# Design review: an antibody Fv against a Bacteroidota HMA domain-containing protein

The target is an HMA domain-containing protein from Bacteroidota, and the sequence used may be a single domain of it.

Target sequence: MIEVFKTNVSARHHARLLLARIHHTFSDYRATFDLDDCDRILRVEHPSGFIPPAGLIALVRAAGFEAEVLPDDV

The binder is an antibody Fv that starts as: VH: EVQLVQSGAEVKKPGSSVKVSCKASGGSFRDYPISWVRQAPGQGLEWMGGIVPLSGTANYAQKFQGRVTITADESTSTAYMELSSLRSEDTAVYYCARLDILDLNFGSWGQGTLVTVSS VL: NFMLTQPHSVSESPGKTVTISCTRSSGSIGSNLAYWYQQRPGSAPTTVIYRYNKRPSGVPDRFSGSIDSSSNSASLTISGLKTEDEADYYCQSHGDSTGTYVFGGGTKLTVL

Predicted starting complex, target first:
Amino acid sequence: MIEVFKTNVSARHHARLLLARIHHTFSDYRATFDLDDCDRILRVEHPSGFIPPAGLIALVRAAGFEAEVLPDDV
Amino acid sequence: EVQLVQSGAEVKKPGSSVKVSCKASGGSFRDYPISWVRQAPGQGLEWMGGIVPLSGTANYAQKFQGRVTITADESTSTAYMELSSLRSEDTAVYYCARLDILDLNFGSWGQGTLVTVSS
Amino acid sequence: NFMLTQPHSVSESPGKTVTISCTRSSGSIGSNLAYWYQQRPGSAPTTVIYRYNKRPSGVPDRFSGSIDSSSNSASLTISGLKTEDEADYYCQSHGDSTGTYVFGGGTKLTVL
């Protein structure tokens, strides 16, 4: 499964720290940032399962940033 | 292991301000958000606000917006909460609490600081 | 702005099971996480449940958490009640804004 989030993360060092926290908390997830995108995209992949967005959003918000799910095209 | 040690009890008059300190030891101060939670006598827990060291921002419950200021001093590993325009309803035990960045719960709490507001 | 509503008190006999509810007045409980804290008199709270249904190390497995989307609520269930479980219990969820949090009103558990 793949989930895509709009964020307000702009600095690369913040993105690296958040990715480290995400991978530690959700060890089966594969996460990357696209900071060149106007939405500062966080992309998360879970090859073998689901991605409930609440934990990821809460983790990003606990660090002082915003995250919201970008709707999938059906 | 993180310990949070708060400043001592205070007695204040209505209309004054109070500033409570919370010194963190035994861990990285910068990595963990610090929140302030109060509890009036016989009442429940009430989140007031917190500071996020990573982004350098403070956030407040809407009820306290404009009366509370939360700051941090990284050089001393100390967070502060200042509540202004005190009223008798502000009599409470004030806790600092640290958010666990992996479990996302408030995993460490200070001992609490009693603030009494009386004329 | 929303509220987390808990019963003011619950009581039950040792060895029995109790459930404490926590209803969120707006916004989905399933999208905002739920946490439970135990507080004994004169002490700071301690975590018994995090992120809906997970237990910190050292919390007995007779403590469990769940959610119900249809009632927009979280629940703390304590089975095999012991007298040491007598305490105040608070639910907590994430606020509507970044870095904000909300506690429920608290529930006094009496073990008779």

The site comprises two helical stretches of the target, H14 to T25 and A54 to A63, and the loop residues G64, F65 and E66. Binder residues are prefixed VH or VL, and unprefixed residues belong to the target. Numbering runs sequentially along each chain and follows no antibody scheme.

Nothing here is measured in a lab: every structure and outcome is a computed prediction. Each candidate is made from the incumbent, the best design so far, and compared with it.

## The T25 side of the site

The first candidate carries VL R51T, in CDR-L2, where the arginine only grazes T25. Engagement of the target is predicted to wane, and the starting design stays. The model cannot place the variant reliably, so there are no new contacts to read, and so slight an original contact does little to explain the loss.

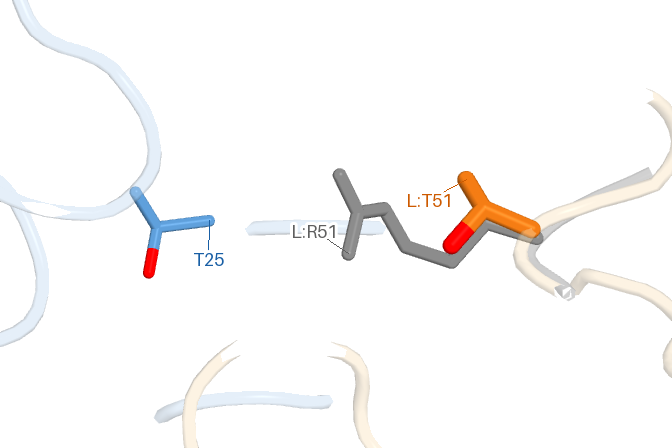
VL R51T near T25, with the variant laid onto the earlier design's pose, the old side chain gray, the new one orange and the target blue. Dashes in these pictures mark polar contacts in a single prediction; the text goes by what most predictions agree on, which may be fewer bonds.

VH I101F changes a CDR-H3 isoleucine that rests against R21. One would expect this variant to bind more tightly than the incumbent, and it is carried forward. The phenylalanine keeps R21, reaches L59, A62 and A63, and hydrogen-bonds to T25 through its backbone. VH D31 trades a backbone hydrogen bond to R21 for a salt bridge, and VH Y32 now touches and hydrogen-bonds to that arginine. Meanwhile VH L99 eases away from A62 and VH L104 from A58. The gain may owe as much to the rearrangement around R21 as to the ring itself.

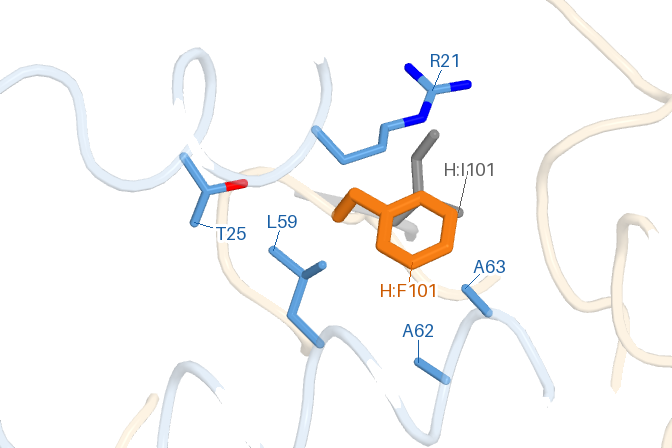
VH I101F with target residues R21, T25, L59, A62 and A63.

## Around R61 and the target loop

VL G99Y puts a large aromatic side chain into CDR-L3, where the glycine just brushes R61. The binder bearing it is predicted to underperform the incumbent and is set aside. The tyrosine does lie against R61, but VH L54 loses L17. The added bulk may shift the Fv, or the loop may need glycine's backbone freedom.

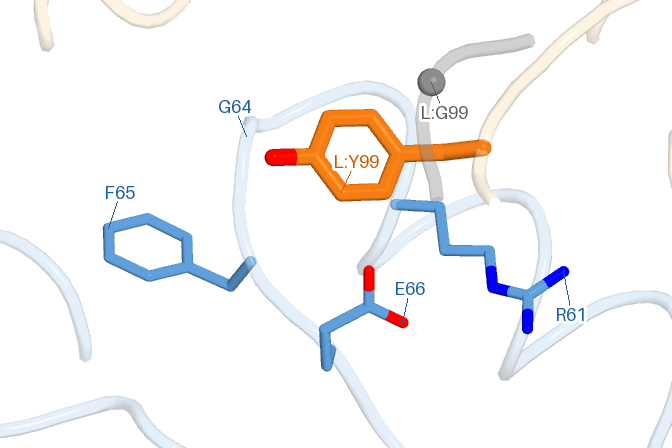
VL G99Y with R61, G64, F65 and E66, the old binder laid onto the new pose.

VH S55T adds a methyl group to a CDR-H2 serine that has no consistent contact with the target. From what the model says, it likely enhances binding, and it joins the incumbent. The threonine meets F65, although VH Y32 loses its hydrogen bond to R21. Plausibly, the methyl offers the aromatic ring some nonpolar surface without sacrificing the hydroxyl.

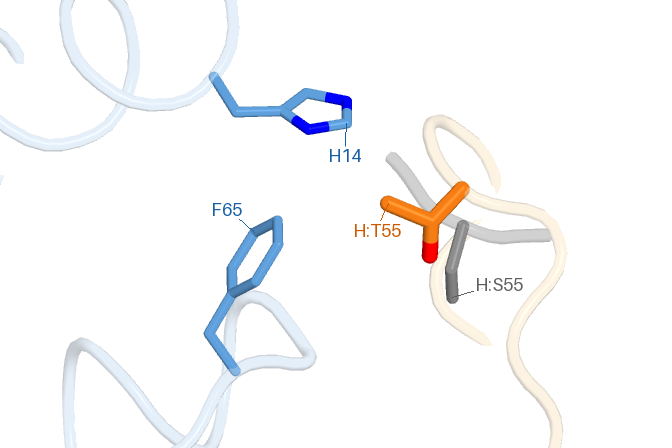
VH S55T with target residues H14 and F65.

VL T98V alters a CDR-L3 threonine that touches R61 and G64 and hydrogen-bonds to E66. For predicted binding, the mutation is beneficial, and it is kept. Valine gives up the hydrogen bond but sits against R61, G64, F65 and E66. Since the two side chains are similar in shape, nonpolar contact seems worth more here than a polar bond that must compete with water.

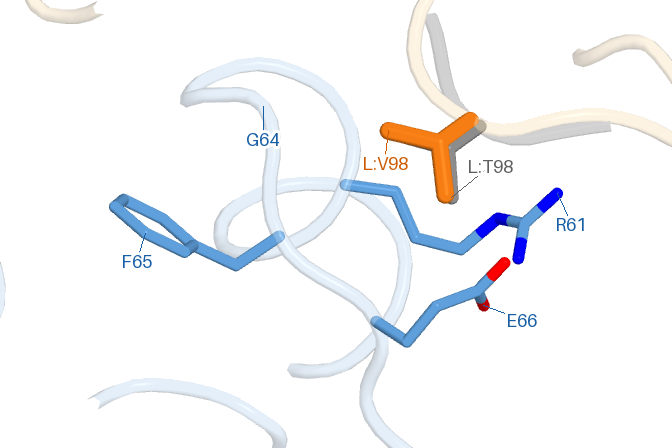
VL T98V with target residues R61, G64, F65 and E66.

## The CDR3 loops and CDR-L1

VH N105D introduces a negative charge at a CDR-H3 position with no lasting target contact. Modelled engagement persists essentially unchanged, so the incumbent keeps its asparagine. The aspartate finds no steady partner on the target either, which probably explains the indifference.

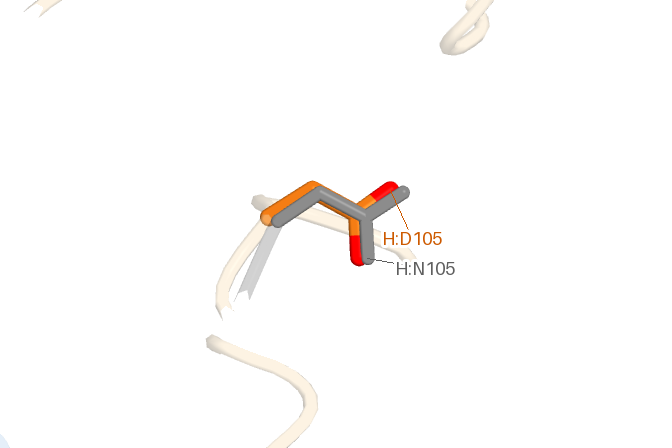
VH N105D, with no target residue close enough to be drawn.

VL V98Q replaces the valine that spans R61, G64, F65 and E66. One would expect this candidate to bind more weakly than the incumbent, and valine stays. Glutamine holds R61, G64 and E66 but misses F65. Threonine also lacked that contact just before it was replaced, which suggests that a compact nonpolar group against F65 is valine's advantage.

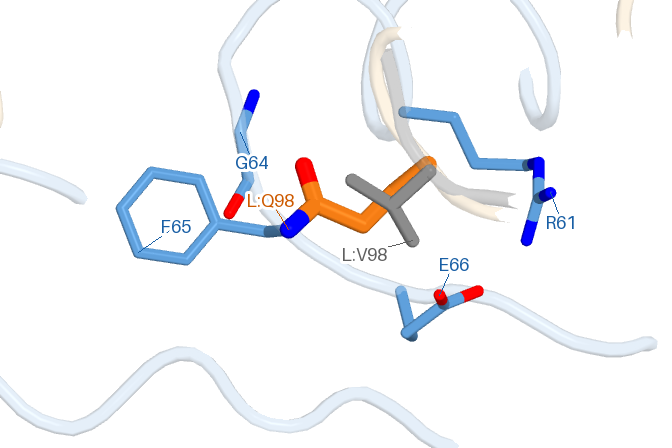
VL V98Q with target residues R61, G64, F65 and E66.

VL L33W enlarges a CDR-L1 leucine that leans on A54. In the prediction, the binder bearing it underperforms the incumbent by a wide margin and is dropped. No dependable bound arrangement emerges. The small residues A54, G55 and A58 let a binder approach this helix closely, and there may be no room for an indole.

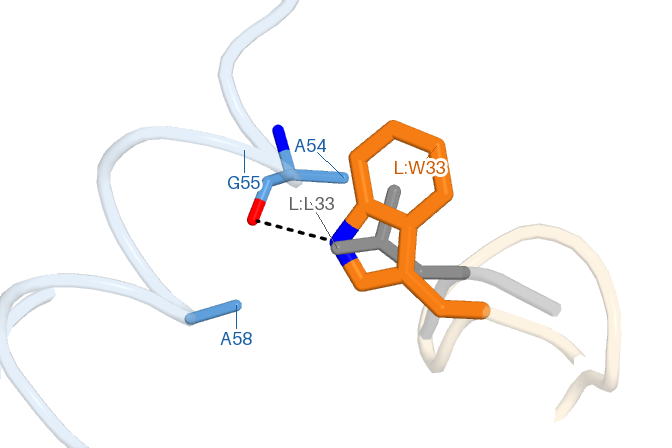
VL L33W with target residues A54, G55 and A58.

VH L104V shortens a CDR-H3 leucine lying against G55 and L59. From what the model says, it likely diminishes binding greatly, and leucine is retained. The variant's position on the target is uncertain. Valine is still hydrophobic but branches closer to the backbone, so it may fall short of the helix or distort the loop.

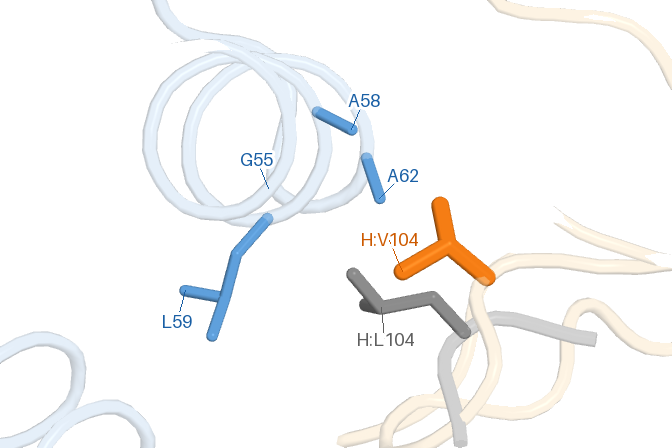
VH L104V with target residues G55, A58, L59 and A62.

## VH contacts at F65 and R21

VH T55V exchanges a hydroxyl for a methyl on the threonine that contacts F65. For computed binding, this is strongly detrimental, and threonine remains. The model settles on no trustworthy placement. Serine and threonine both support a modelled complex, so their shared hydroxyl may matter, perhaps for solvation or the shape of CDR-H2. Neither shows a hydrogen bond to the target that would confirm its role.

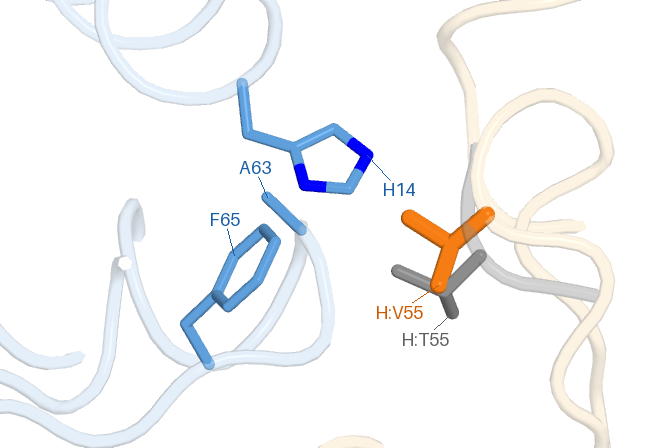
VH T55V with target residues H14, A63 and F65.

VH D31Y replaces the CDR-H1 aspartate that lies against R21 and forms a salt bridge with it. Predicted engagement wanes, and the incumbent stands. The tyrosine contacts L17 instead of R21, and this nonpolar contact apparently does not repay the lost charge pair.

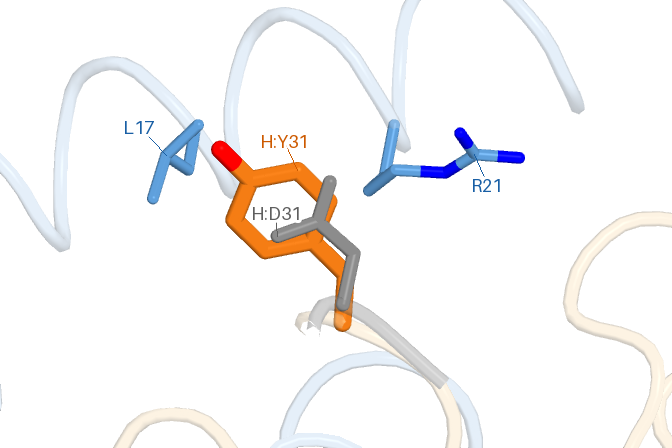
VH D31Y with target residues L17 and R21.

VH F101P replaces the phenylalanine that touches R21, A62 and A63 and bonds to T25 through its backbone. One would expect the variant to bind more tightly, and it becomes the incumbent. Proline itself contacts only R21, but VH D31 regains its backbone hydrogen bond to that arginine and VH L102 now touches it too. A backbone hydrogen bond from VL S97 to R61 is lost. Proline restricts the backbone and may hold CDR-H3 in a suitable shape. Both gains at this position draw other residues onto R21, which fits the results better than side-chain size does.

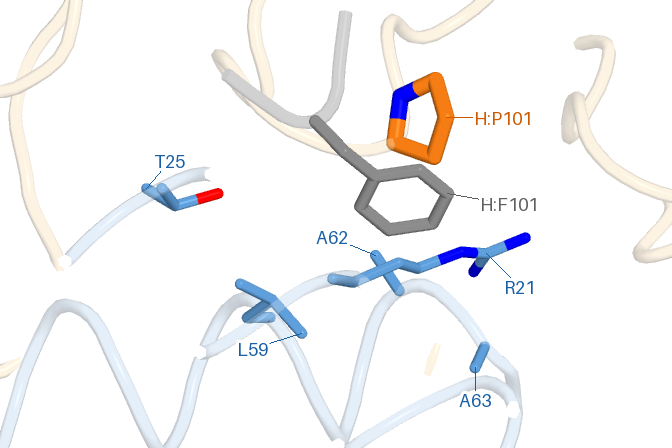
VH F101P with target residues R21, T25, L59, A62 and A63.

## The surface facing A62

VH L99F enlarges a CDR-H3 leucine that is only in glancing contact with A62. The binder bearing it is predicted to fall far short of the incumbent and is not kept. The Fv adopts a different pose, in which the phenylalanine has no stable target contact. The ring may be too bulky for the original arrangement.

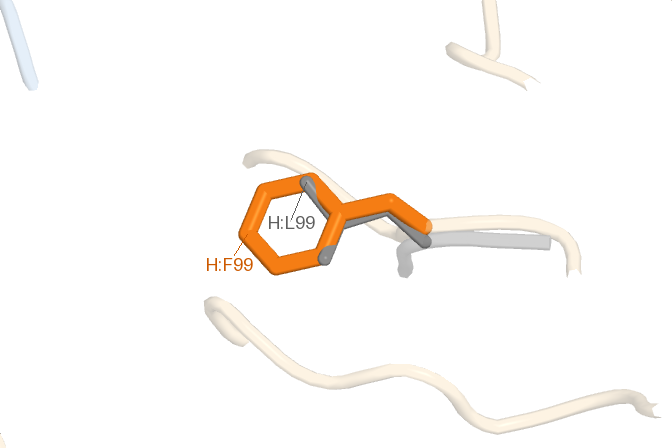
VH L99F, with the old binder laid onto the new pose and no target residue close enough to be drawn.

VH P33N changes a CDR-H1 proline that skims A62. From what the model says, it likely enhances binding, and it is adopted. The asparagine hydrogen-bonds to the backbone of A62. Elsewhere VH R30 gains L17, VH T55 gains G64 and VL S97 recovers its backbone bond to R61, while VH D31 loses its backbone bond to R21. The amide probably helps by satisfying a target backbone group, though removing proline may also let the loop settle differently.

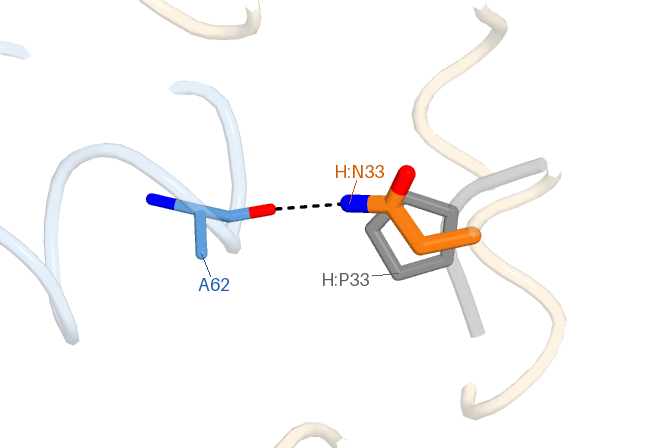
VH P33N with target residue A62.

VH L99I moves the branch point of a leucine that now rests against A62. For predicted binding, the mutation is detrimental, and leucine stays. Isoleucine keeps no regular contact with the target. Taken with the phenylalanine result, this suggests that the position depends on leucine's shape as well as its hydrophobicity.

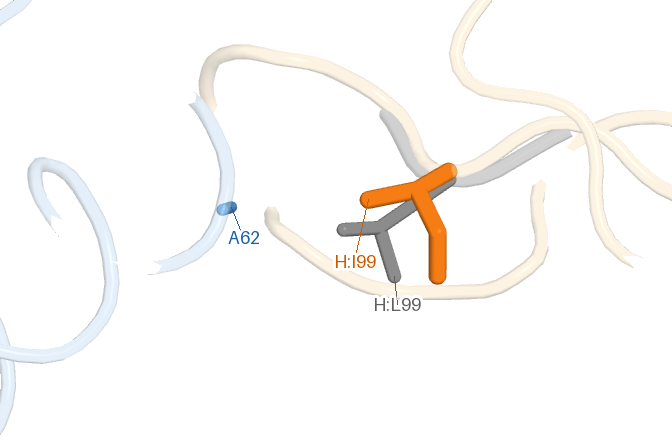
VH L99I with target residue A62.

## The whole interface

The best design overall carries VH P33N + VH S55T + VH I101P + VL T98V. It is predicted to bind far better than the starting Fv, and its interface is modelled with confidence.

Final sequences: VH: EVQLVQSGAEVKKPGSSVKVSCKASGGSFRDYNISWVRQAPGQGLEWMGGIVPLTGTANYAQKFQGRVTITADESTSTAYMELSSLRSEDTAVYYCARLDPLDLNFGSWGQGTLVTVSS VL: NFMLTQPHSVSESPGKTVTISCTRSSGSIGSNLAYWYQQRPGSAPTTVIYRYNKRPSGVPDRFSGSIDSSSNSASLTISGLKTEDEADYYCQSHGDSVGTYVFGGGTKLTVL

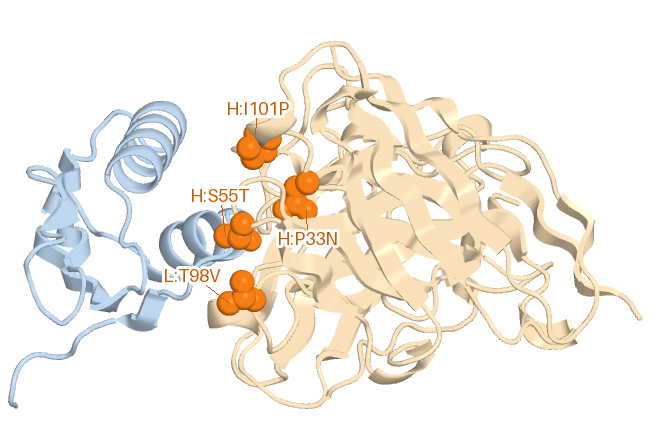
The whole final complex, with the target pale blue, the binder pale orange and the side chains that differ from the start as orange spheres.

On the helix bearing R21, the predictions favor surrounding that arginine, with an aspartate at VH 31 for the salt bridge and a proline at VH 101. VH L102 adds contact with R21 and H24, and VH R30 and VH L54 cover L17, though these positions are untested.

Along A54 to A63, they favor leucines at VL 33, VH 99 and VH 104, with an asparagine at VH 33 to bond to the backbone of A62. At the loop around F65, they favor small branched side chains of different polarity: valine at VL 98 and threonine at VH 55.

The predictions argue most strongly against aromatic bulk at VL 33 or VH 99 and against valine at VH 104 or VH 55. They also disfavor tyrosine at VH 31 or VL 99, glutamine at VL 98, isoleucine at VH 99 and threonine in place of VL R51.